Side-chain swaps in a minibinder against holo-[acyl-carrier-protein] synthase

The target was holo-[acyl-carrier-protein] synthase from an unclassified member of candidate division Zixibacteria.

Target sequence: MAKAKNSIGIDLVEVSKIQASHKRFGRRFLAKVLTKGEMAYCRRKRNFYQSISVRFAAKEAFKKALSIYWAKSISWQEVEVTVNKNKVPELKLSPRLRRILGNKQIALSLSHTENFAVAVVLISSIHNS

Starting binder: SYVKEVKKYMKALVRAVEKAGRKELFEEVFDEFYRLLKKKGGKRLLREAKKEWKRIKKRLRRS

Modelled complex:
């Protein structure tokens, strides 16, 4: 039985840099970072760039947390921030990434101010029952 | 100000650990955040985060 290992990823993103990237590179930037579902969700929000920024941070935080299990690159499109019916954000992974992680749990927390977005990802082994 | 931003970031860290149900991870999570601040946030933000962590630790001990 493999030892339980906990993996932590945190990222802090300046909202103005996300806004500047969109201004500079247009739709290609948003389509690169966001899934279609995420784009639809963010377009409905008053805090458009904060919503994008926290999703960018979430994907970067996930990549950092994943790195102890999988050091190779992943696509932005393989990771999606969803919001469940209780309005709690969660990460939805491609089948490939889910297979790499197996039964490991993922805890996600998001927050933003006007100027920054932070995301925290914890990947941990499920306790055997 | 830096203090308000730090408090919001530290609340997000606490929330993540609580969602995981893994209280023993608080120290590791805050250590990782300090590494991030050292790299991106600068010395002033790092100092405020360390002060806020001391306050959070006192609160967690009472619970």

All structures and outcomes here were computed with a structural model, so they are plausible predictions that no measurement has confirmed.

1. A16L+A20F was computed to be strongly unfavorable against the starting design, the first incumbent. Both alanines sat on the binder's first helix, Ala16 against target Val120 and Ala20 against target Leu122. The variant could not be placed reliably on the target, perhaps because two much larger side chains held the helix off these strand residues.

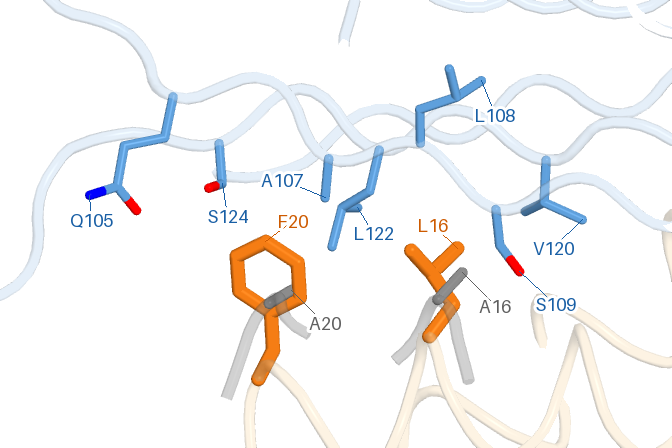
A16L+A20F near target Ala107, Val120 and Leu122, with old side chains in gray, new ones in orange and target residues in blue. Only one of the repeated predictions is pictured each time, with dashes for its possible hydrogen bonds; a bond that most other predictions lack is treated as absent in the text.

2. With L13Q, computed binding went down sharply. Leu13, on the binder's first helix, had only grazed target Ile10 and Val120, yet glutamine left no dependable binding mode. Such light contacts hardly explained the loss; the leucine may also have supported the binder's own hydrophobic core.

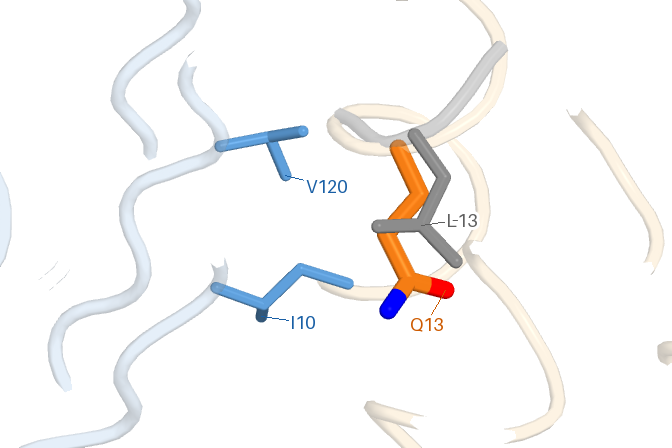
L13Q beside target Ile10 and Val120.

3. L36W was predicted to impair binding. Leu36, on the binder's second helix, had rested on target Ile10 and Asp11. The new complex was too uncertain to interpret, but the indole was plausibly too bulky for that spot.

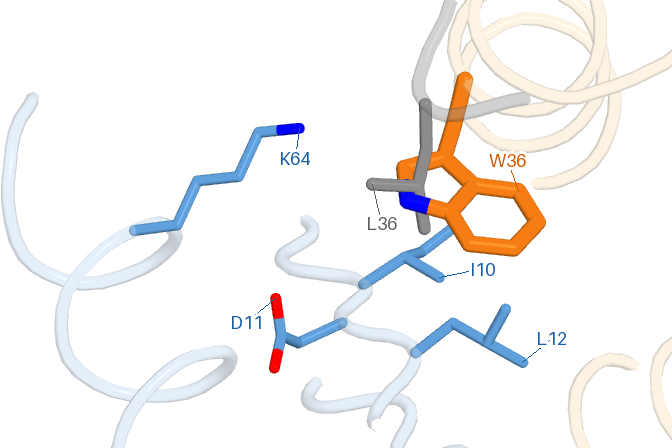
L36W with target Ile10, Asp11, Leu12 and Lys64.

4. A12L+A20V+E32R was disfavored by the calculation. Binder Ala12 had made a backbone hydrogen bond to target Ser109, while Ala20 and Glu32 lay against target Leu122 and Ile10, respectively. No clear docking emerged. Crowding at either alanine site or the charge reversal on the second helix could have been responsible.

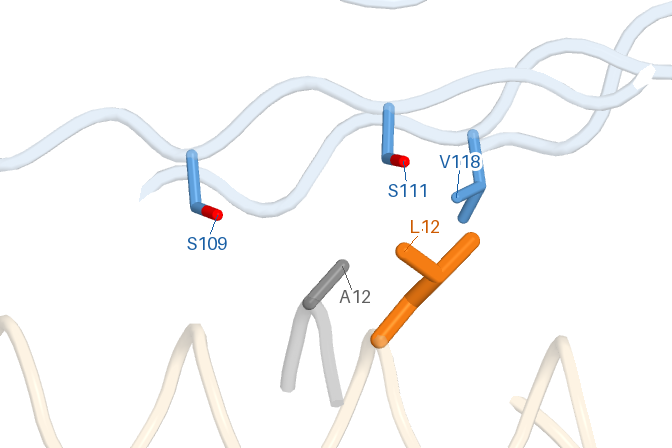
A12L among target Ser109, Ser111 and Val118.

5. For V17A+A20E+E28T, predicted binding was greatly reduced. Binder Val17 had brushed target Leu122, Ala20 had sat against it, and second-helix Glu28 had met target Ile8. A carboxylate beside a hydrophobic leucine seemed a likely liability, although three swaps and an unresolved placement left the cause open.

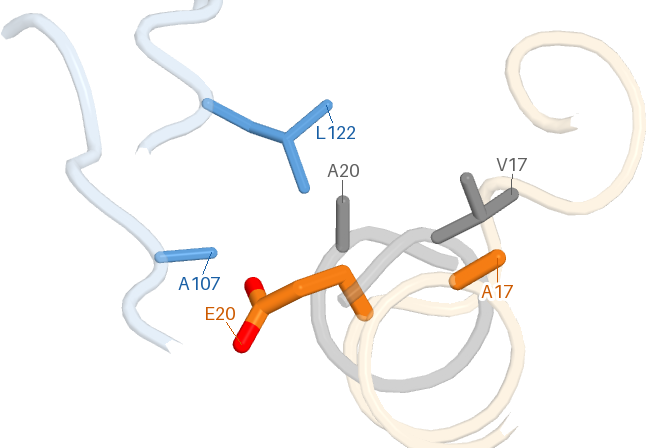
V17A+A20E near target Ala107 and Leu122.

6. A12G+V17D+L25V was strongly disfavored. The swaps involved the binder's hydrogen bond to target Ser109, its light touch on target Leu122 and its second-helix contact with target Asn6, respectively. The variant found no convincing fit. Glycine and aspartate are both poor helix formers, so the first helix may have been destabilized.

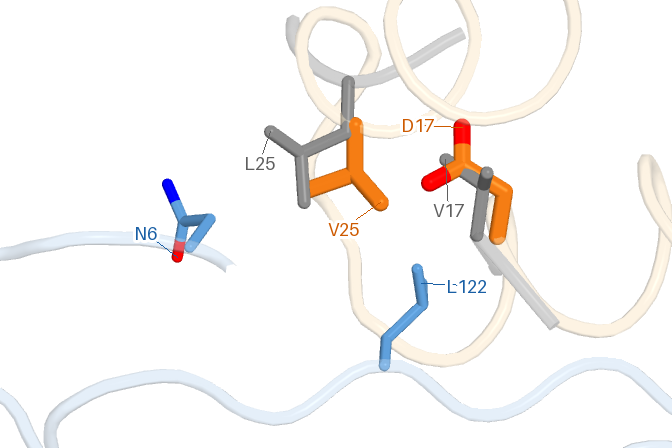
V17D+L25V, overlaid on the incumbent's pose, with target Asn6 and Leu122.

7. V17L+K40P sent computed binding steeply down. Binder Val17 had been marginal at the interface, but Lys40 had formed a salt bridge with target Asp11 and a hydrogen bond to the backbone of target Leu12. Proline could offer neither and might have distorted the second helix, though the model gave no trustworthy complex and neither swap was tested alone.

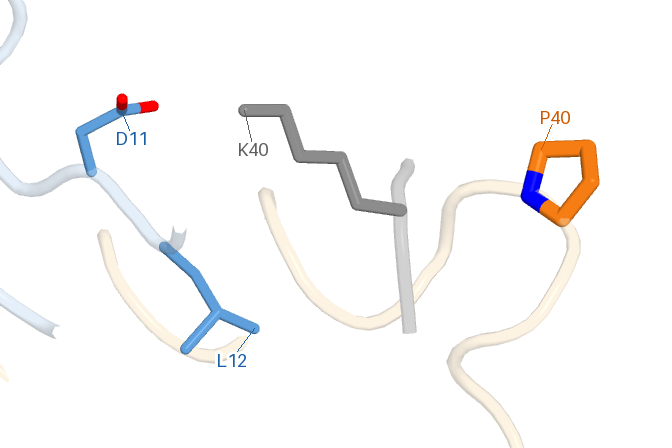
K40P, superimposed on the incumbent's pose, beside target Asp11 and Leu12.

8. L13D was predicted to impair binding severely. As in round 2, replacing the binder leucine near target Ile10 and Val120 left the docking undefined. Similar results from an amide and an acid suggested that this position needed a nonpolar side chain. The starting design remained the incumbent.

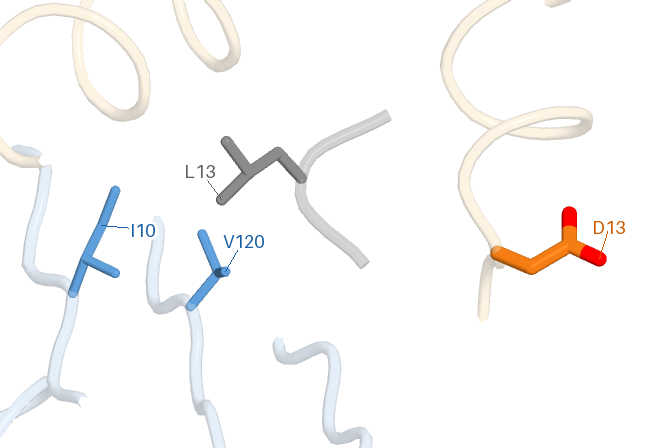
L13D, laid onto the incumbent's pose, with target Ile10 and Val120.

9. K19Y was predicted to improve binding greatly, and the variant became the incumbent. Lys19, on the binder's first helix, had hydrogen-bonded to the backbone of target Leu108; the tyrosine leaned on target Val88 instead. Covering a nonpolar side chain with a ring was probably worth more than a hydrogen bond from a flexible lysine competing with water.

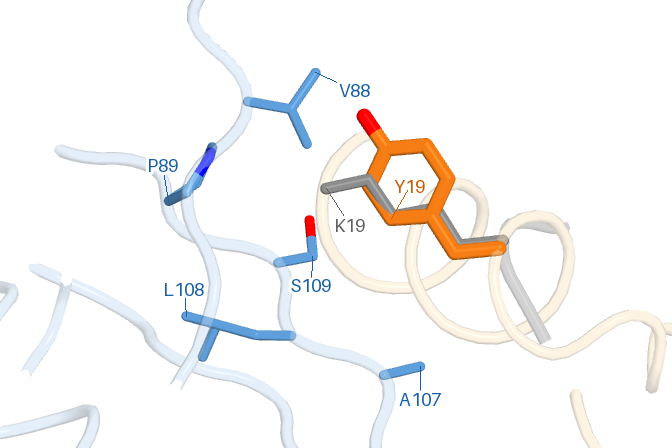
K19Y near target Val88, Pro89 and Leu108.

10. On the Tyr19 background, A12M+R22P+F33S was computed to be highly unfavorable. In the incumbent, Ala12 had hydrogen-bonded to target Ser109 and loop residue Arg22 to target Asn6, while second-helix Phe33 covered target Ile10 and Val118. With no reliable structure for the new complex, crowding, a constrained loop and lost aromatic packing all remained possible causes.

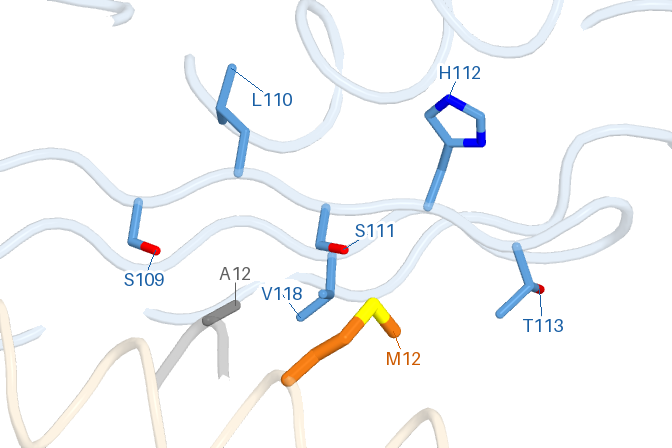
A12M with target Ser109, Ser111, Thr113 and Val118.

11. After R15L+A16F+E28D, predicted binding was much reduced. Binder Arg15, on the first helix, had given target Ser109 a hydrogen bond that a leucine side chain could not supply, and E28D shortened the residue facing target Ile8. The binder's position became uncertain. As in round 1, a large residue opposite target Val120 may have contributed.

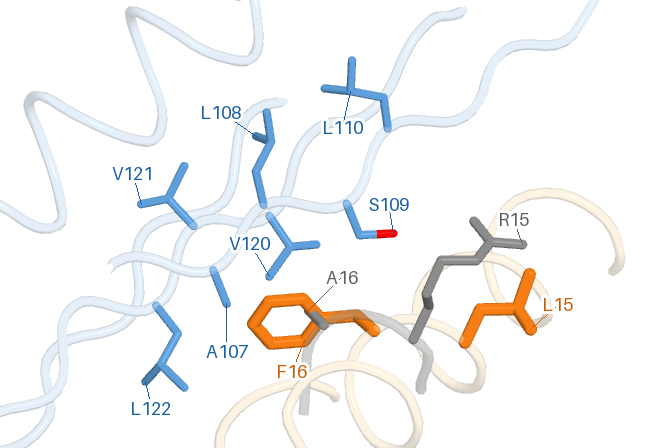
R15L+A16F near target Ser109, Leu110, Val120 and Leu122.

12. Y9F+G42Q was favored by the calculation, and both swaps were carried forward. On the binder's first helix, Phe9 kept the tyrosine's contacts with target Leu12, Thr113, Phe116 and Val118, so the hydroxyl appeared dispensable. Binder loop residue Gln42 reached target Phe116, where glycine had made no steady contact. Binder Leu45 also settled onto that ring, and Glu5 gained a hydrogen bond to target Thr113, while binder Val17 left target Leu122. Fuller burial of target Phe116 may have explained the pair's advantage.

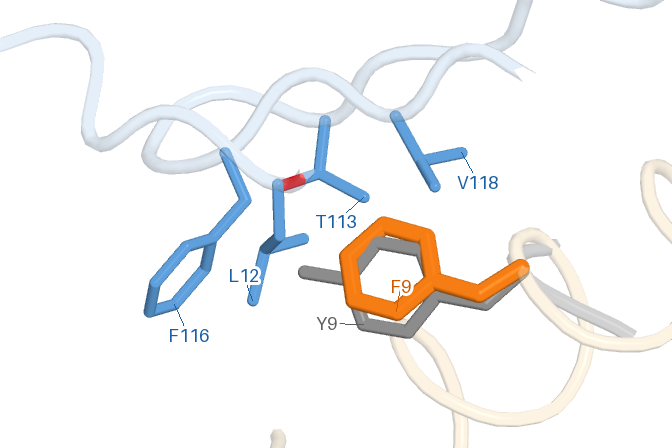
Y9F among target Leu12, Thr113, Phe116 and Val118.

13. L13Y+R22A+Q42N was heavily disfavored. It enlarged the binder residue lying on target Val120, removed the arginine that bonded to target Asn6 and shortened the side chain reaching target Phe116. Any of these could have mattered, and the variant gave no well-defined complex to distinguish them.

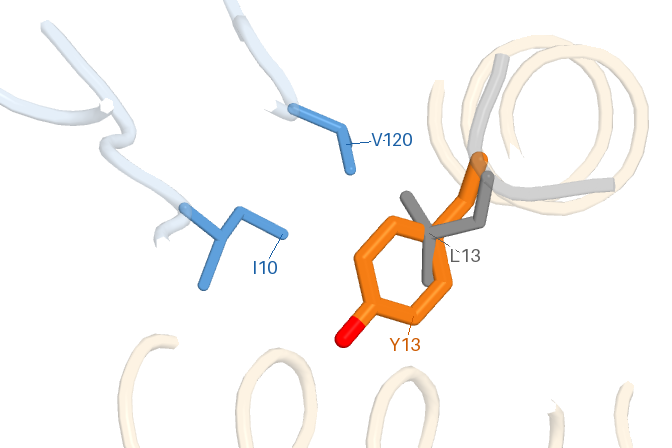
L13Y next to target Ile10 and Val120.

14. With L13I+L36V, predicted binding was essentially unchanged, and the incumbent stayed. Binder Ile13 only skimmed target Val120, and Val36 retained target Ile10 but not Asp11 or Leu12. Binder Ala16 also lost target Leu122. In exchange, binder Phe9 added target Ser111 and His112, and binder Lys40 regained its salt bridge to target Asp11. Gains and losses apparently balanced, with both swapped positions still aliphatic.

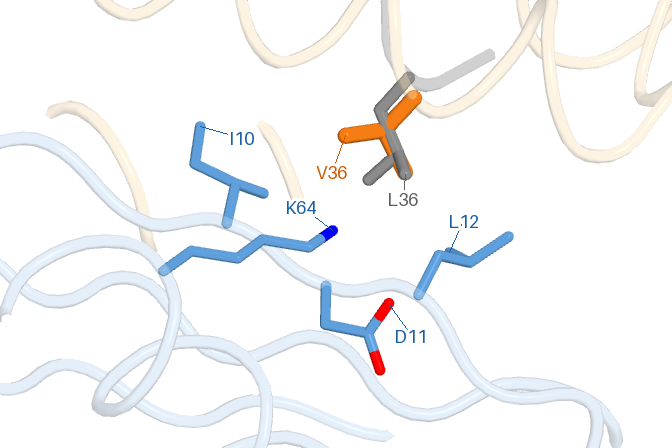
L36V with target Ile10, Asp11, Leu12 and Lys64.

15. For E5Q+A16V+L36V, computed binding went up, and all three swaps entered the incumbent. First-helix Gln5 preserved the glutamate's hydrogen bond to target Thr113 and its contact with target Phe116. Binder Val16 kept target Val120 and traded Leu122 for Ala107, Leu108 and Ser109, while binder Val36 again held only target Ile10. Elsewhere, binder Phe9 shifted from target Leu12 to Ser111 and His112, binder Tyr19 recovered target Val88, and binder Glu28 and Lys40 lost their packing against target Ile8 and Leu12. Valine at position 16 may have filled space too tight for leucine or phenylalanine, but no variant isolated its contribution.

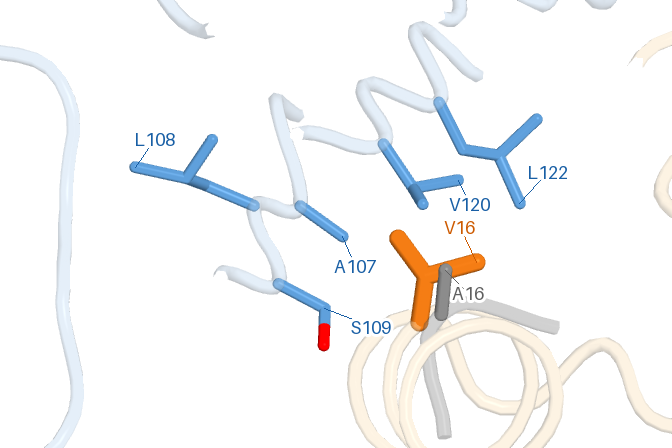
A16V with target Ala107, Leu108, Ser109, Val120 and Leu122.

16. A20M+R22K+L37V was computed to be unfavorable. Binder Met20 spread over target Gln105, Ala107, Leu122 and Ser124, but Lys22 lost the arginine's hydrogen bond to target Asn6 and its contact with target Asn128. Second-helix position 37 stayed at the fringe of target Leu12. Binder Val36 gained target Asp11 and Leu12, whereas binder Val16 lost target Leu108 and Ser109, and binder Tyr19 moved from target Val88 to Ala107. The added packing seemingly failed to repay what the loop and first helix gave up.

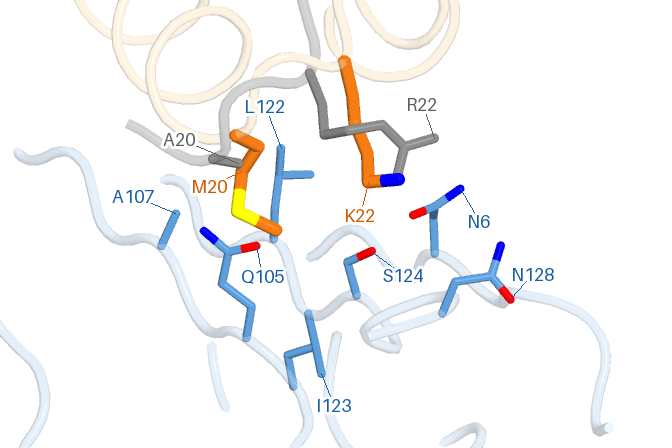
A20M+R22K near target Asn6, Gln105, Leu122, Ser124 and Asn128.

17. R22I was predicted to impair binding and was not kept. Where the binder's arginine had hydrogen-bonded to target Asn6 and lain against Asn128, isoleucine made only glancing contact with target Asn6, Ser124 and His127. This single swap suggested that the polar patch preferred a long hydrogen-bond donor.

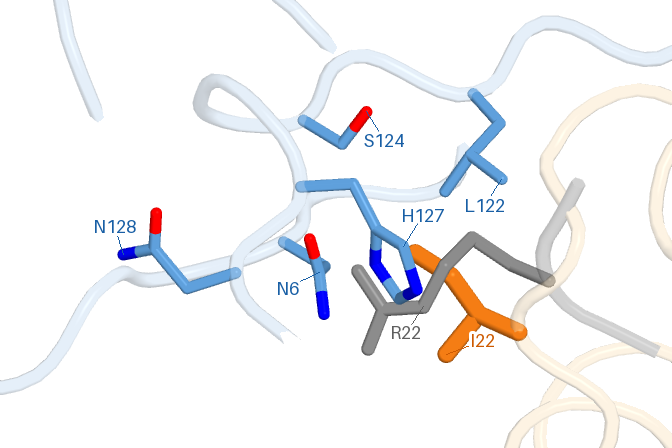
R22I with target Asn6, Ser124, His127 and Asn128.

The best design was the one from round 15, carrying E5Q+Y9F+A16V+K19Y+L36V+G42Q. Its predicted binding was greatly improved over the start, and its interface was modelled with confidence.

Final binder: SYVKQVKKFMKALVRVVEYAGRKELFEEVFDEFYRVLKKKGQKRLLREAKKEWKRIKKRLRRS

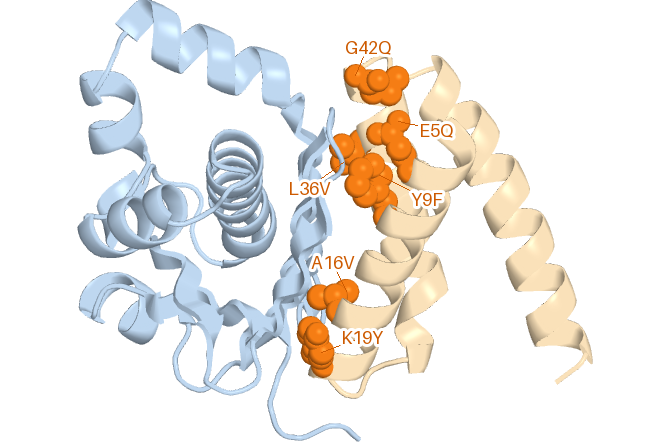
The whole final complex, with the target in pale blue, the binder in pale orange and side chains that differ from the start as orange spheres.

Overall, the predictions favored a binder whose first helix lay closely along the target's strands, with small side chains in the middle and aromatic ones flanking them. Binder Tyr19 on target Val88 was the only gain traced to a single swap. Toward the other end, binder Phe9 covered target Thr113, Phe116 and Val118, and binder Gln5, Gln42 and Leu45 joined it around Phe116. In between, the calculation preferred alanine at binder position 12, leucine or isoleucine at 13 and valine at 16, with alanine also retained at 20. On the second helix, binder Val29, Glu32, Phe33 and a modest aliphatic residue at 36 covered target Ile8 and Ile10. Binder Gln5, Arg15, Arg22 and Lys40 supplied polar links to target Thr113, Ser109, Asn6 and Asp11, respectively.

Single swaps argued against polar or acidic residues at binder position 13, tryptophan at 36 and isoleucine in place of Arg22. Less directly, because the swaps came in combination, the predictions also discouraged bulky residues at 12, 16 and 20, loss of the ring at 33, and glycine or proline within the contacting helices.